The binder covered a surface made mostly of loops, with a short stretch of strand and a few helical residues, on a YbaK/aminoacyl-tRNA synthetase-associated domain-containing protein from Aeromonas. All complexes described here were computer models, and every binding outcome is a prediction drawn from them.

Target sequence: MVDKARLAQWLATLGIHPQGRDHPPVYTCEQATALMGDLPGMRVKNLLLTESRRDRVILLMAEESTSVDLKRLATALGCRRLSFASAELLERHLGVSPGAVTPLALVNDAERQVELVMERRVWEAEALQCHPLVNTTTWVLPQVALQQLLGALSRTVALVEL

Starting binder, an 83-residue minibinder: MTYKEYYEKIKKVLVDLLEENPDASWEEFLKLAKETIKEKFPDYDLDKIPDYEEFEGDFFDDFENQATYAYTIFKSGSGFELK

Computed backbone of the complex, before any changes:
């Protein structure tokens, strides 16, 4: 699996040089605000989902305050049902532990088994805050850079209203 | 006790453990959570797959899925959503 240093090297080959900040592990909203509250970019939550431990594995990106209704989402995606993925699936597909889930981890999904789904307002944001595979660094990733790296990985994005 | 009633009680246990142990790693948190749930709810099956049609909220395949979600949300700084 790719680590933070190899991820940065790969992004550099695309001309992407994320700005950001190293910080202690962040465990509470107050810590996050104190350490990263002045950084630009939308804070997002990244959730790995499965269709009943079967065929589909989905990375959902949503604005941090969005309430996610899995039954409604399943209907929108044409899934029979959705559940949150276990830590084992996070490691297997994305090479990350809980708390470090990020679209940047799609570099580890070499077989392109993970479908990327975004809340529309995440797609429309000018920049996002994301972890580069560790929860001790936060990068600000411009939307254009995100879409460039997704293109390099041959990923398409499905949009949903949440 | 129904699955929905267990879900809410387990959610509270997970949130309390995360707040009391903010520096716990995922592995430390999961071990503590399993021990606490086994102690508090000895009849609860940690591997239970709930009836999907019965749910009105978040769906989880089992306890570890619920714990993964709680840890992920709490560590992202969005722990208020767990309450």
């Amino acid at each position: 699996m790719v680590d933070k240093a190899r991820l940065a090297q790969w992004l550099a080959t695309l001309g992407i040089h994320p700005q950001g900040r190293d910080h202690p592990p962040v465990y509470t909203c107050e810590q996050a605000t104190a350490l990263m509250g002045d950084l630009p970019g939308m804070r997002v939550k990244n959730l790995l989902l499965t269709e009943s431990r079967r065929d589909r594995v989905i990375l959902l990106m949503a604005e941090e305050s969005t309430s996610v209704d899995l039954k409604r989402l399943a209907t929108a995606l044409g899934c029979r049902r959705l559940s949150f993925a276990s830590a084992e699936l996070l490691e297997r597909h994305l090479g990350v532990s809980p708390g470090a889930v990020t679209p940047l981890a799609l570099v580890n999904d070499a077989e392109r088994q993970v479908e990327l789904v975004m809340e529309r307002r995440v797609w429309e944001a000018e920049a996002l805050q994301c972890h580069p595979l560790v929860n001790t660094t936060t990068w600000v990733l411009p939307q254009v850079a995100l879409q460039q790296l997704l293109g390099a990985l041959s990923r398409t994005v499905a949009l949903v209203e949440l | 006790m129904t699955y929905k009633e267990y879900y809410e009680k387990i959610k509270k246990v997970l949130v309390d453990l995360l707040e009391e142990n903010p520096d716990a790693s995922w592995e430390e948190f999961l071990k503590l959570a399993k021990e606490t749930i086994k102690e508090k709810f000895p009849d609860y099956d940690l591997d239970k797959i709930p009836d999907y049609e019965e749910f009105e909220g978040d769906f989880f395949d089992d306890f570890e899925n619920q714990a993964t979600y709680a840890y992920t949300i709490f560590k992202s700084g969005s722990g208020f959503e767990l309450k």

Substitutions always refer to the binder. Each variant was made from the running best, initially the starting design, and compared with it.

## Variant 1: positions 49, 50 and 71

The substitutions were I to S at position 49, P to I at 50 and Y to D at 71. Loop residue I49 had grazed target R81, P50 had no lasting contact, and Y71 in helix 3 lay against target P98. The variant was predicted to bind far worse and could not be placed reliably. Aspartate probably made a poor partner for the nonpolar proline ring, though the loop changes may also have mattered.

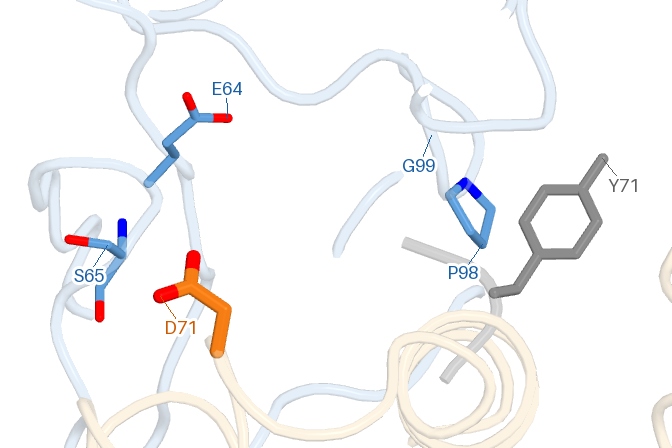
Y to D at position 71, overlaid on the earlier pose near target E64, P98 and G99, with the old side chain gray, the new one orange and target residues blue. Each close-up shows one of several predicted models, with close polar atoms joined by dashes; the text counts only contacts that most of the models share.

## Variant 2: positions 59, 62 and 72

This variant combined F to Y at position 59, D to F at 62 and T to Q at 72. F59 had rested on target R81 and S83, D62 had brushed R53, and T72 had skimmed N46, P98 and G99. It underperformed in silico, with no dependable pose. All three side chains grew, so crowding was one possible cause.

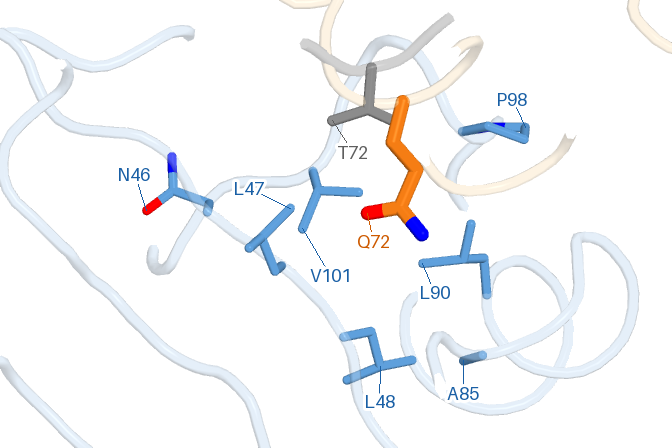
T to Q at position 72, with target N46, L47, P98 and V101.

## Variant 3: positions 65, 77 and 79

The changes were N to D at position 65, G to L at 77 and G to A at 79. N65 had leaned on target S86, while both glycines lightly touched C29, and G77 also T28. The calculation strongly disfavored the variant and left its placement uncertain. The glycines may have allowed a backbone turn or close approach that side chains obstructed.

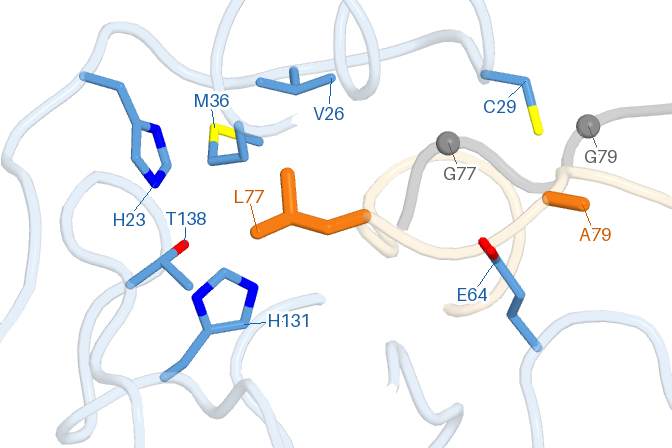
G to L at position 77 and G to A at 79, with target V26, C29 and H131.

## Variant 4: positions 52 and 55

Two loop aromatics changed, Y to F at position 52 and F to I at 55. Both had backbone hydrogen bonds to target K71, and Y52 also lay against K71 and R81. Predicted binding stayed about the same. F52 kept the R81 contact and I55 grazed that arginine, but the bonds to K71 disappeared, suggesting they contributed little.

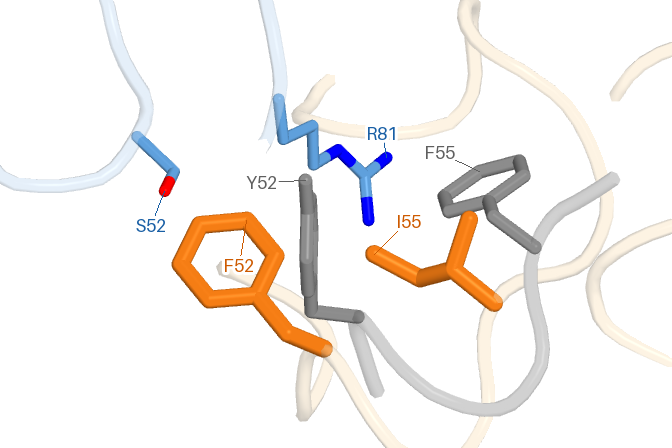
Y to F at position 52 and F to I at 55, with target S52 and R81.

## Variant 5: positions 23, 26 and 59

Here the substitutions were D to E at position 23, W to I at 26 and F to I at 59. D23 had brushed target Y27, W26 in helix 2 covered A87 and P98, and F59 met R81 and S83. In silico performance was essentially unchanged. Both isoleucines made only glancing contacts, while binder F60 gained a backbone hydrogen bond to target R81. Neither large aromatic appeared indispensable.

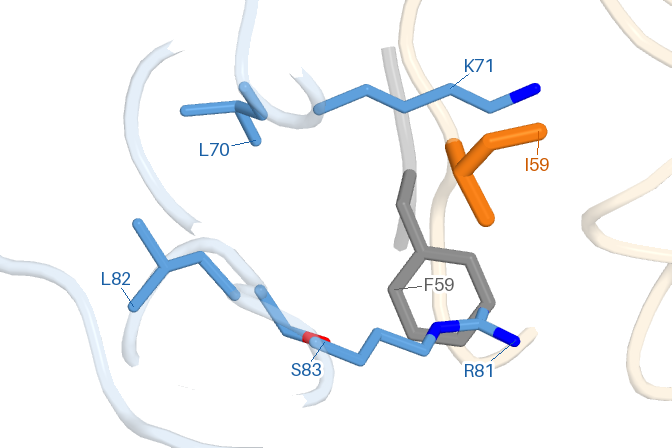
F to I at position 59, with target L70, K71, R81, L82 and S83.

## Variant 6: positions 53, 60 and 73

This variant carried E to R at position 53, F to I at 60 and I to V at 73. E53 had grazed target K71, F60 sat against F84, and I73 just reached K45 and L47. The modelled interaction got weaker. R53 found no steady partner, I60 traded the F84 contact for a backbone hydrogen bond to R81, and V73 no longer reached K45. Lost nonpolar contact or a positive charge near the target's lysine could have been responsible.

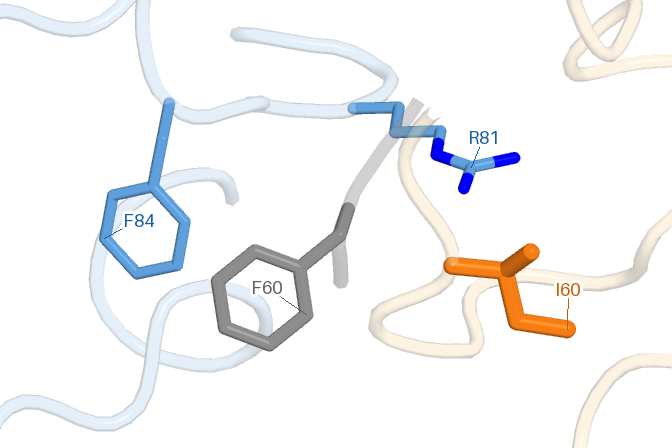
F to I at position 60, with target R81 and F84.

## Variant 7: positions 61, 75 and 78

The substitutions were D to Q at position 61, K to L at 75 and S to Y at 78. D61 had formed salt bridges with target R53 and R81 and a hydrogen bond to S83. K75 lay along Y27 and G99, and S78 skimmed C29 and E64. The modelled interface deteriorated sharply, leaving no trustworthy pose. Removing the charge facing the arginines and putting a bulky ring at 78 were both plausible causes.

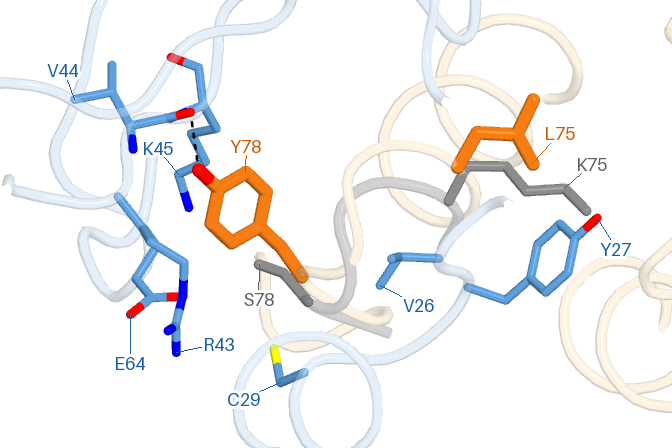
S to Y at position 78 and K to L at 75, with target Y27, C29, R43 and E64.

## Variant 8: positions 80 and 81

Neighbors in helix 4 changed, F to S at position 80 and E to F at 81. F80 had no persistent target contact, whereas E81 formed a salt bridge with target K45. The variant was predicted to bind better and became the running best, carrying both substitutions forward. S80 nestled against target C29 and hydrogen-bonded to its backbone and to E30, while F81 covered C29, E64 and S65. Binder G79 also gained a backbone hydrogen bond with target Y27. Together these contacts apparently outweighed the lost salt bridge.

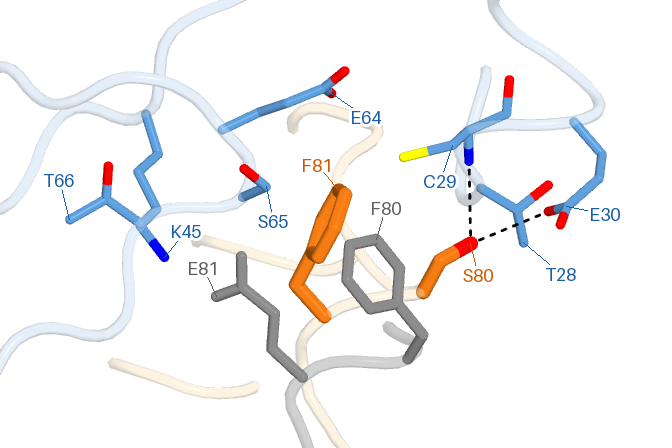
F to S at position 80 and E to F at 81, with target C29, E30, K45, E64 and S65.

## Variant 9: positions 60 and 74

Two phenylalanines were replaced, F to H at position 60 and F to I at 74. In the running best, F60 only grazed target R81, and F74 rested on Y27. The variant underperformed badly in silico. H60 reached target L70 and I74 still met Y27, but the binder's G79–Y27 and S80–C29 hydrogen bonds were lost. The branched isoleucine may have unsettled that nearby segment, although its effect was not isolated.

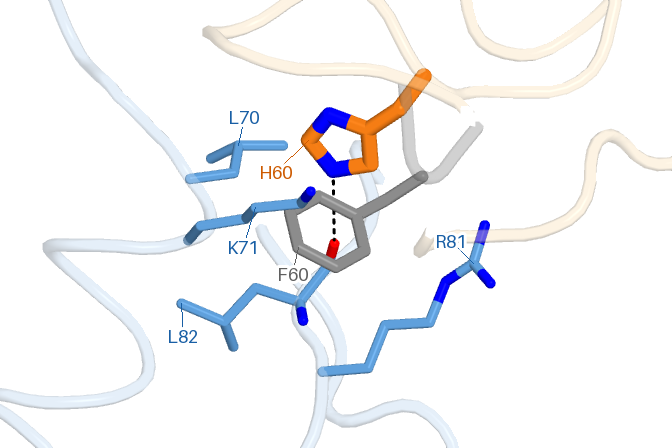
F to H at position 60, with target L70, K71, R81 and L82.

## Variant 10: positions 65, 75 and 76

Helix 3 received N to E at position 65, K to F at 75 and S to G at 76. N65 had hydrogen-bonded to the backbone of target F84. K75 touched Y27 and G99, and the backbones of K75 and S76 bonded to N135 and H131, respectively. The calculation showed no clear preference. Those hydrogen bonds disappeared, but E65 lay against target F84, F75 stayed on Y27 and binder T68 reached S86, perhaps compensating.

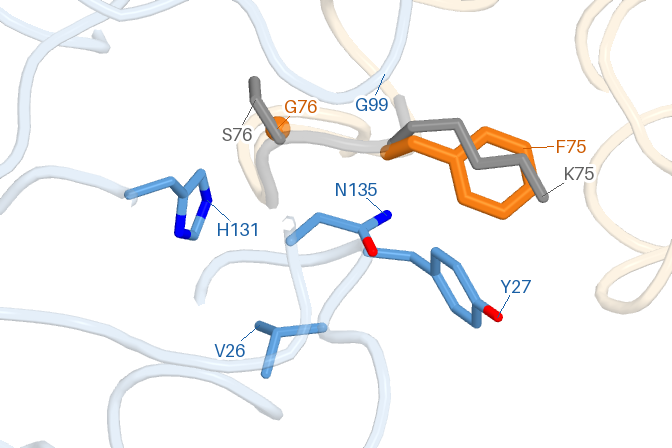
K to F at position 75 and S to G at 76, with target Y27, G99, H131 and N135.

## Variant 11: positions 61, 68 and 81

The changes were D to F at position 61, T to H at 68 and F to G at 81. D61 had contacted target S83, T68 had met P98, and F81 had covered C29, E64 and S65. Predicted binding was much worse, and no reliable pose emerged. Glycine removed the ring at 81, a likely cost, but the lost acid at 61 or added bulk at 68 could also have contributed.

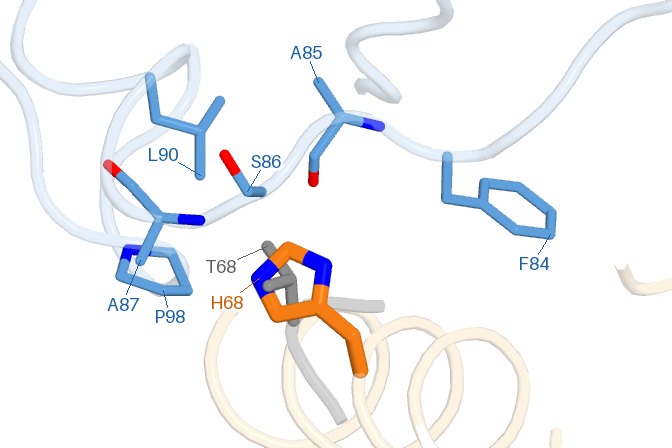
T to H at position 68, with target F84, S86, A87 and P98.

## Variant 12: positions 55, 76 and 78

This variant combined F to L at position 55, S to G at 76 and S to P at 78. F55 had brushed target K71, the S76 backbone bonded to H131, and S78 grazed Y27 and E64. The modelled interface deteriorated. L55 and G76 kept the earlier contacts and P78 pressed against target R43, but binder S80 lost its hold on C29. Proline's rigid backbone may have repositioned helix 4.

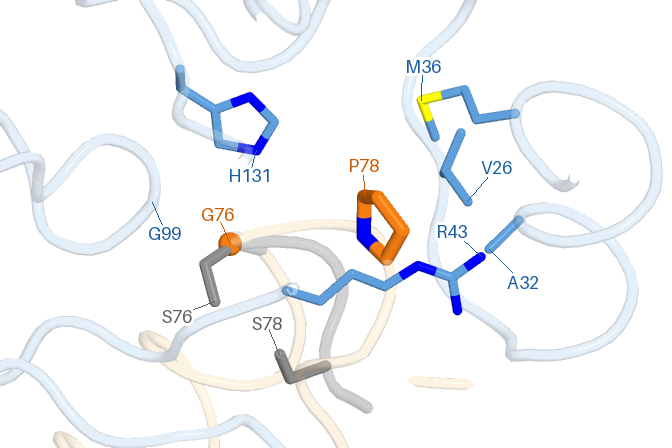
S to P at position 78 and S to G at 76, with target R43, G99 and H131.

## Variant 13: positions 52, 60 and 74

The substitutions were Y to M at position 52, F to L at 60 and F to Y at 74. Y52 had lain against target R81, F60 had skimmed it, and F74 had rested on Y27. The modelled interaction was about as strong as before. M52 contacted K71 and R81, L60 met F84, and Y74 stayed on Y27. Keeping nonpolar bulk at 52 and 60 and a ring at 74 seemed sufficient.

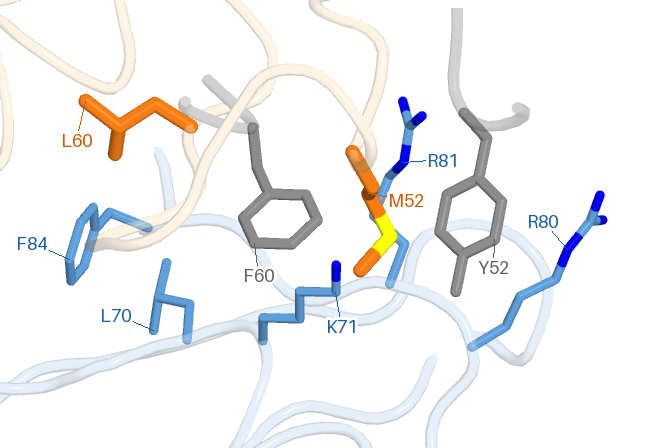
Y to M at position 52 and F to L at 60, with target K71, R81 and F84.

## Variant 14: positions 58 and 79

The changes were D to E at position 58 and G to K at 79. D58 had lightly touched target D69, and G79 shared a backbone hydrogen bond with Y27. The variant was heavily disfavored by the calculation. Neither new residue held a steady contact, and the binder's G77–V26, G79–Y27 and S80–C29 hydrogen bonds were gone, although S78 gained one to target E64. As in variant 3, a side chain at 79 may have prevented a close backbone fit.

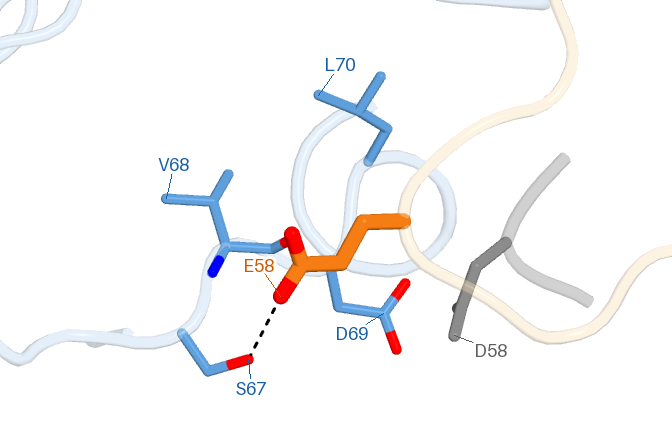
D to E at position 58, with target S67, V68, D69 and L70.

## Variant 15: positions 23 and 58

Two loop aspartates changed, D to E at position 23 and D to S at 58. D23 had hydrogen-bonded to target Y27, and D58 had grazed D69. Predicted binding hardly moved. E23 only brushed Y27 and S58 had no lasting partner, so neither original contact seemed important. This tolerance at 58 pointed toward position 79 as the likelier problem in variant 14.

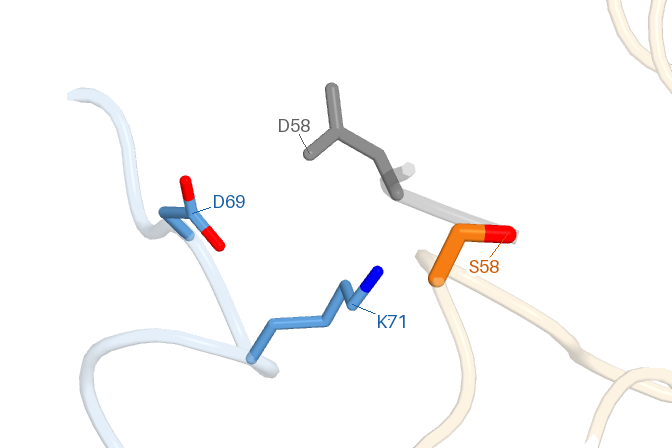
D to S at position 58, with target D69 and K71.

## Variant 16: positions 68 and 72

The substitutions in helix 3 were T to N at position 68 and T to I at 72. T68 had touched target P98, and T72 had touched V101. The variant was predicted to bind worse. N68 hydrogen-bonded to the backbone of target A85 and A87, and I72 met L90 and P98, but binder W26, I73 and K75 lost contact with P98, K45 and G99, respectively. The larger side chains may have displaced their neighbors.

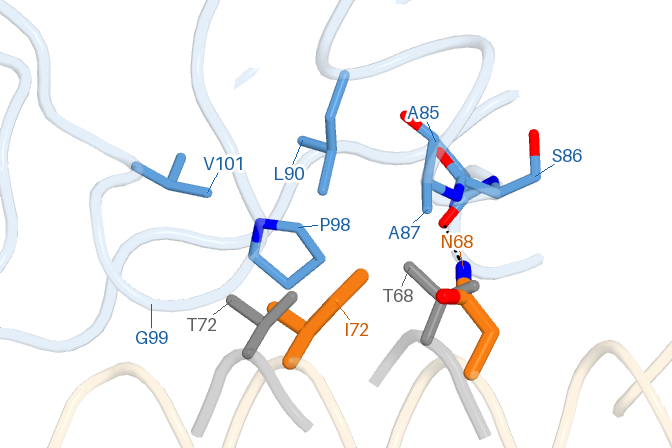
T to N at position 68 and T to I at 72, with target A85, A87, L90 and P98.

## Variant 17: positions 26, 75 and 78

This variant carried W to L at position 26, K to M at 75 and S to G at 78. W26 had covered target A87 and P98, K75 touched Y27 and G99 and bonded through its backbone to N135, and S78 grazed Y27 and E64. It outperformed the running best by a wide margin in silico, and all three substitutions were kept. L26 retained both contacts, M75 kept the N135 bond, and G78 skimmed Y27. The pose shifted, bringing binder Y52 and D58 into hydrogen bonds with target D69 and the V68 backbone, respectively. Smaller residues at 26 and 78 may have let the binder settle differently, but no single substitution could be credited.

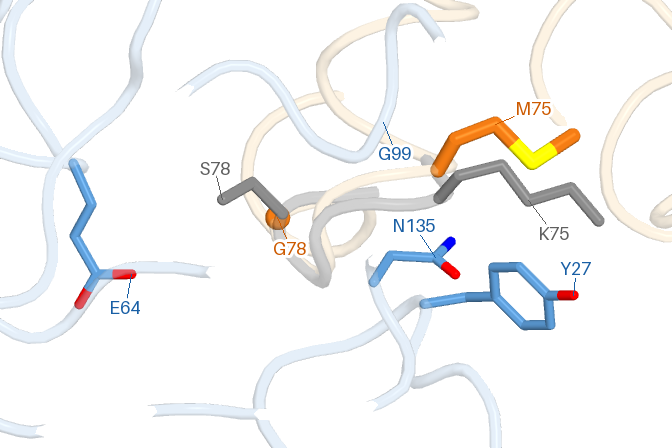
K to M at position 75 and S to G at 78, with target Y27, E64, G99 and N135.

## What the predictions favor

Variant 17 was the best design overall, combining L26, M75 and G78 with S80 and F81 from variant 8. Its interface was modelled with confidence, and it was predicted to bind far better than the starting design.

Final sequence: MTYKEYYEKIKKVLVDLLEENPDASLEEFLKLAKETIKEKFPDYDLDKIPDYEEFEGDFFDDFENQATYAYTIFMSGGGSFLK

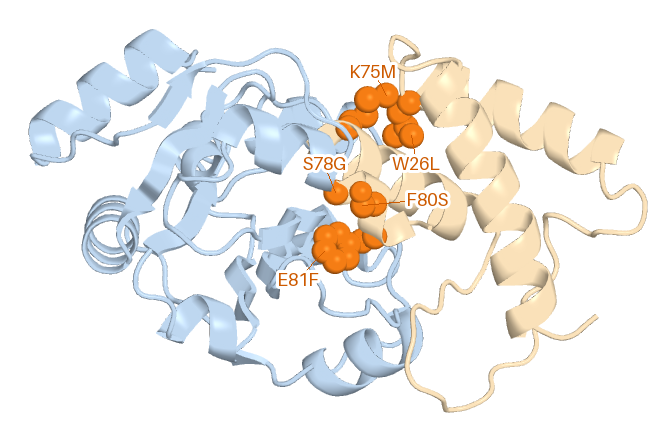
The final complex, with the target pale blue, the binder pale orange and side chains that differ from the start shown as orange spheres.

The predictions favored a close backbone fit along target V26 to C29, with glycines at binder positions 77 to 79, a small hydrogen-bonding residue at 80 and an aromatic at 81 over target C29, E64 and S65. Variants that added side chains at 77 or 79, put tyrosine or proline at 78, or broke the S80–C29 bond were all disfavored.

In the middle of the interface, the models favored nonpolar contact. Binder L26 and Y71 met target P98, F60 and Y69 covered V68 and F84, and an aromatic at 74 lay on Y27. Compact threonines suited 68 and 72, where every variant with a larger residue fared worse. At the other edge, binder D61 and D62 formed salt bridges with target R81, and variants replacing either were disfavored. Positions 23, 52, 58 and 75 were more tolerant. Because substitutions always came in groups, these preferences remained inferences from the modelled complexes.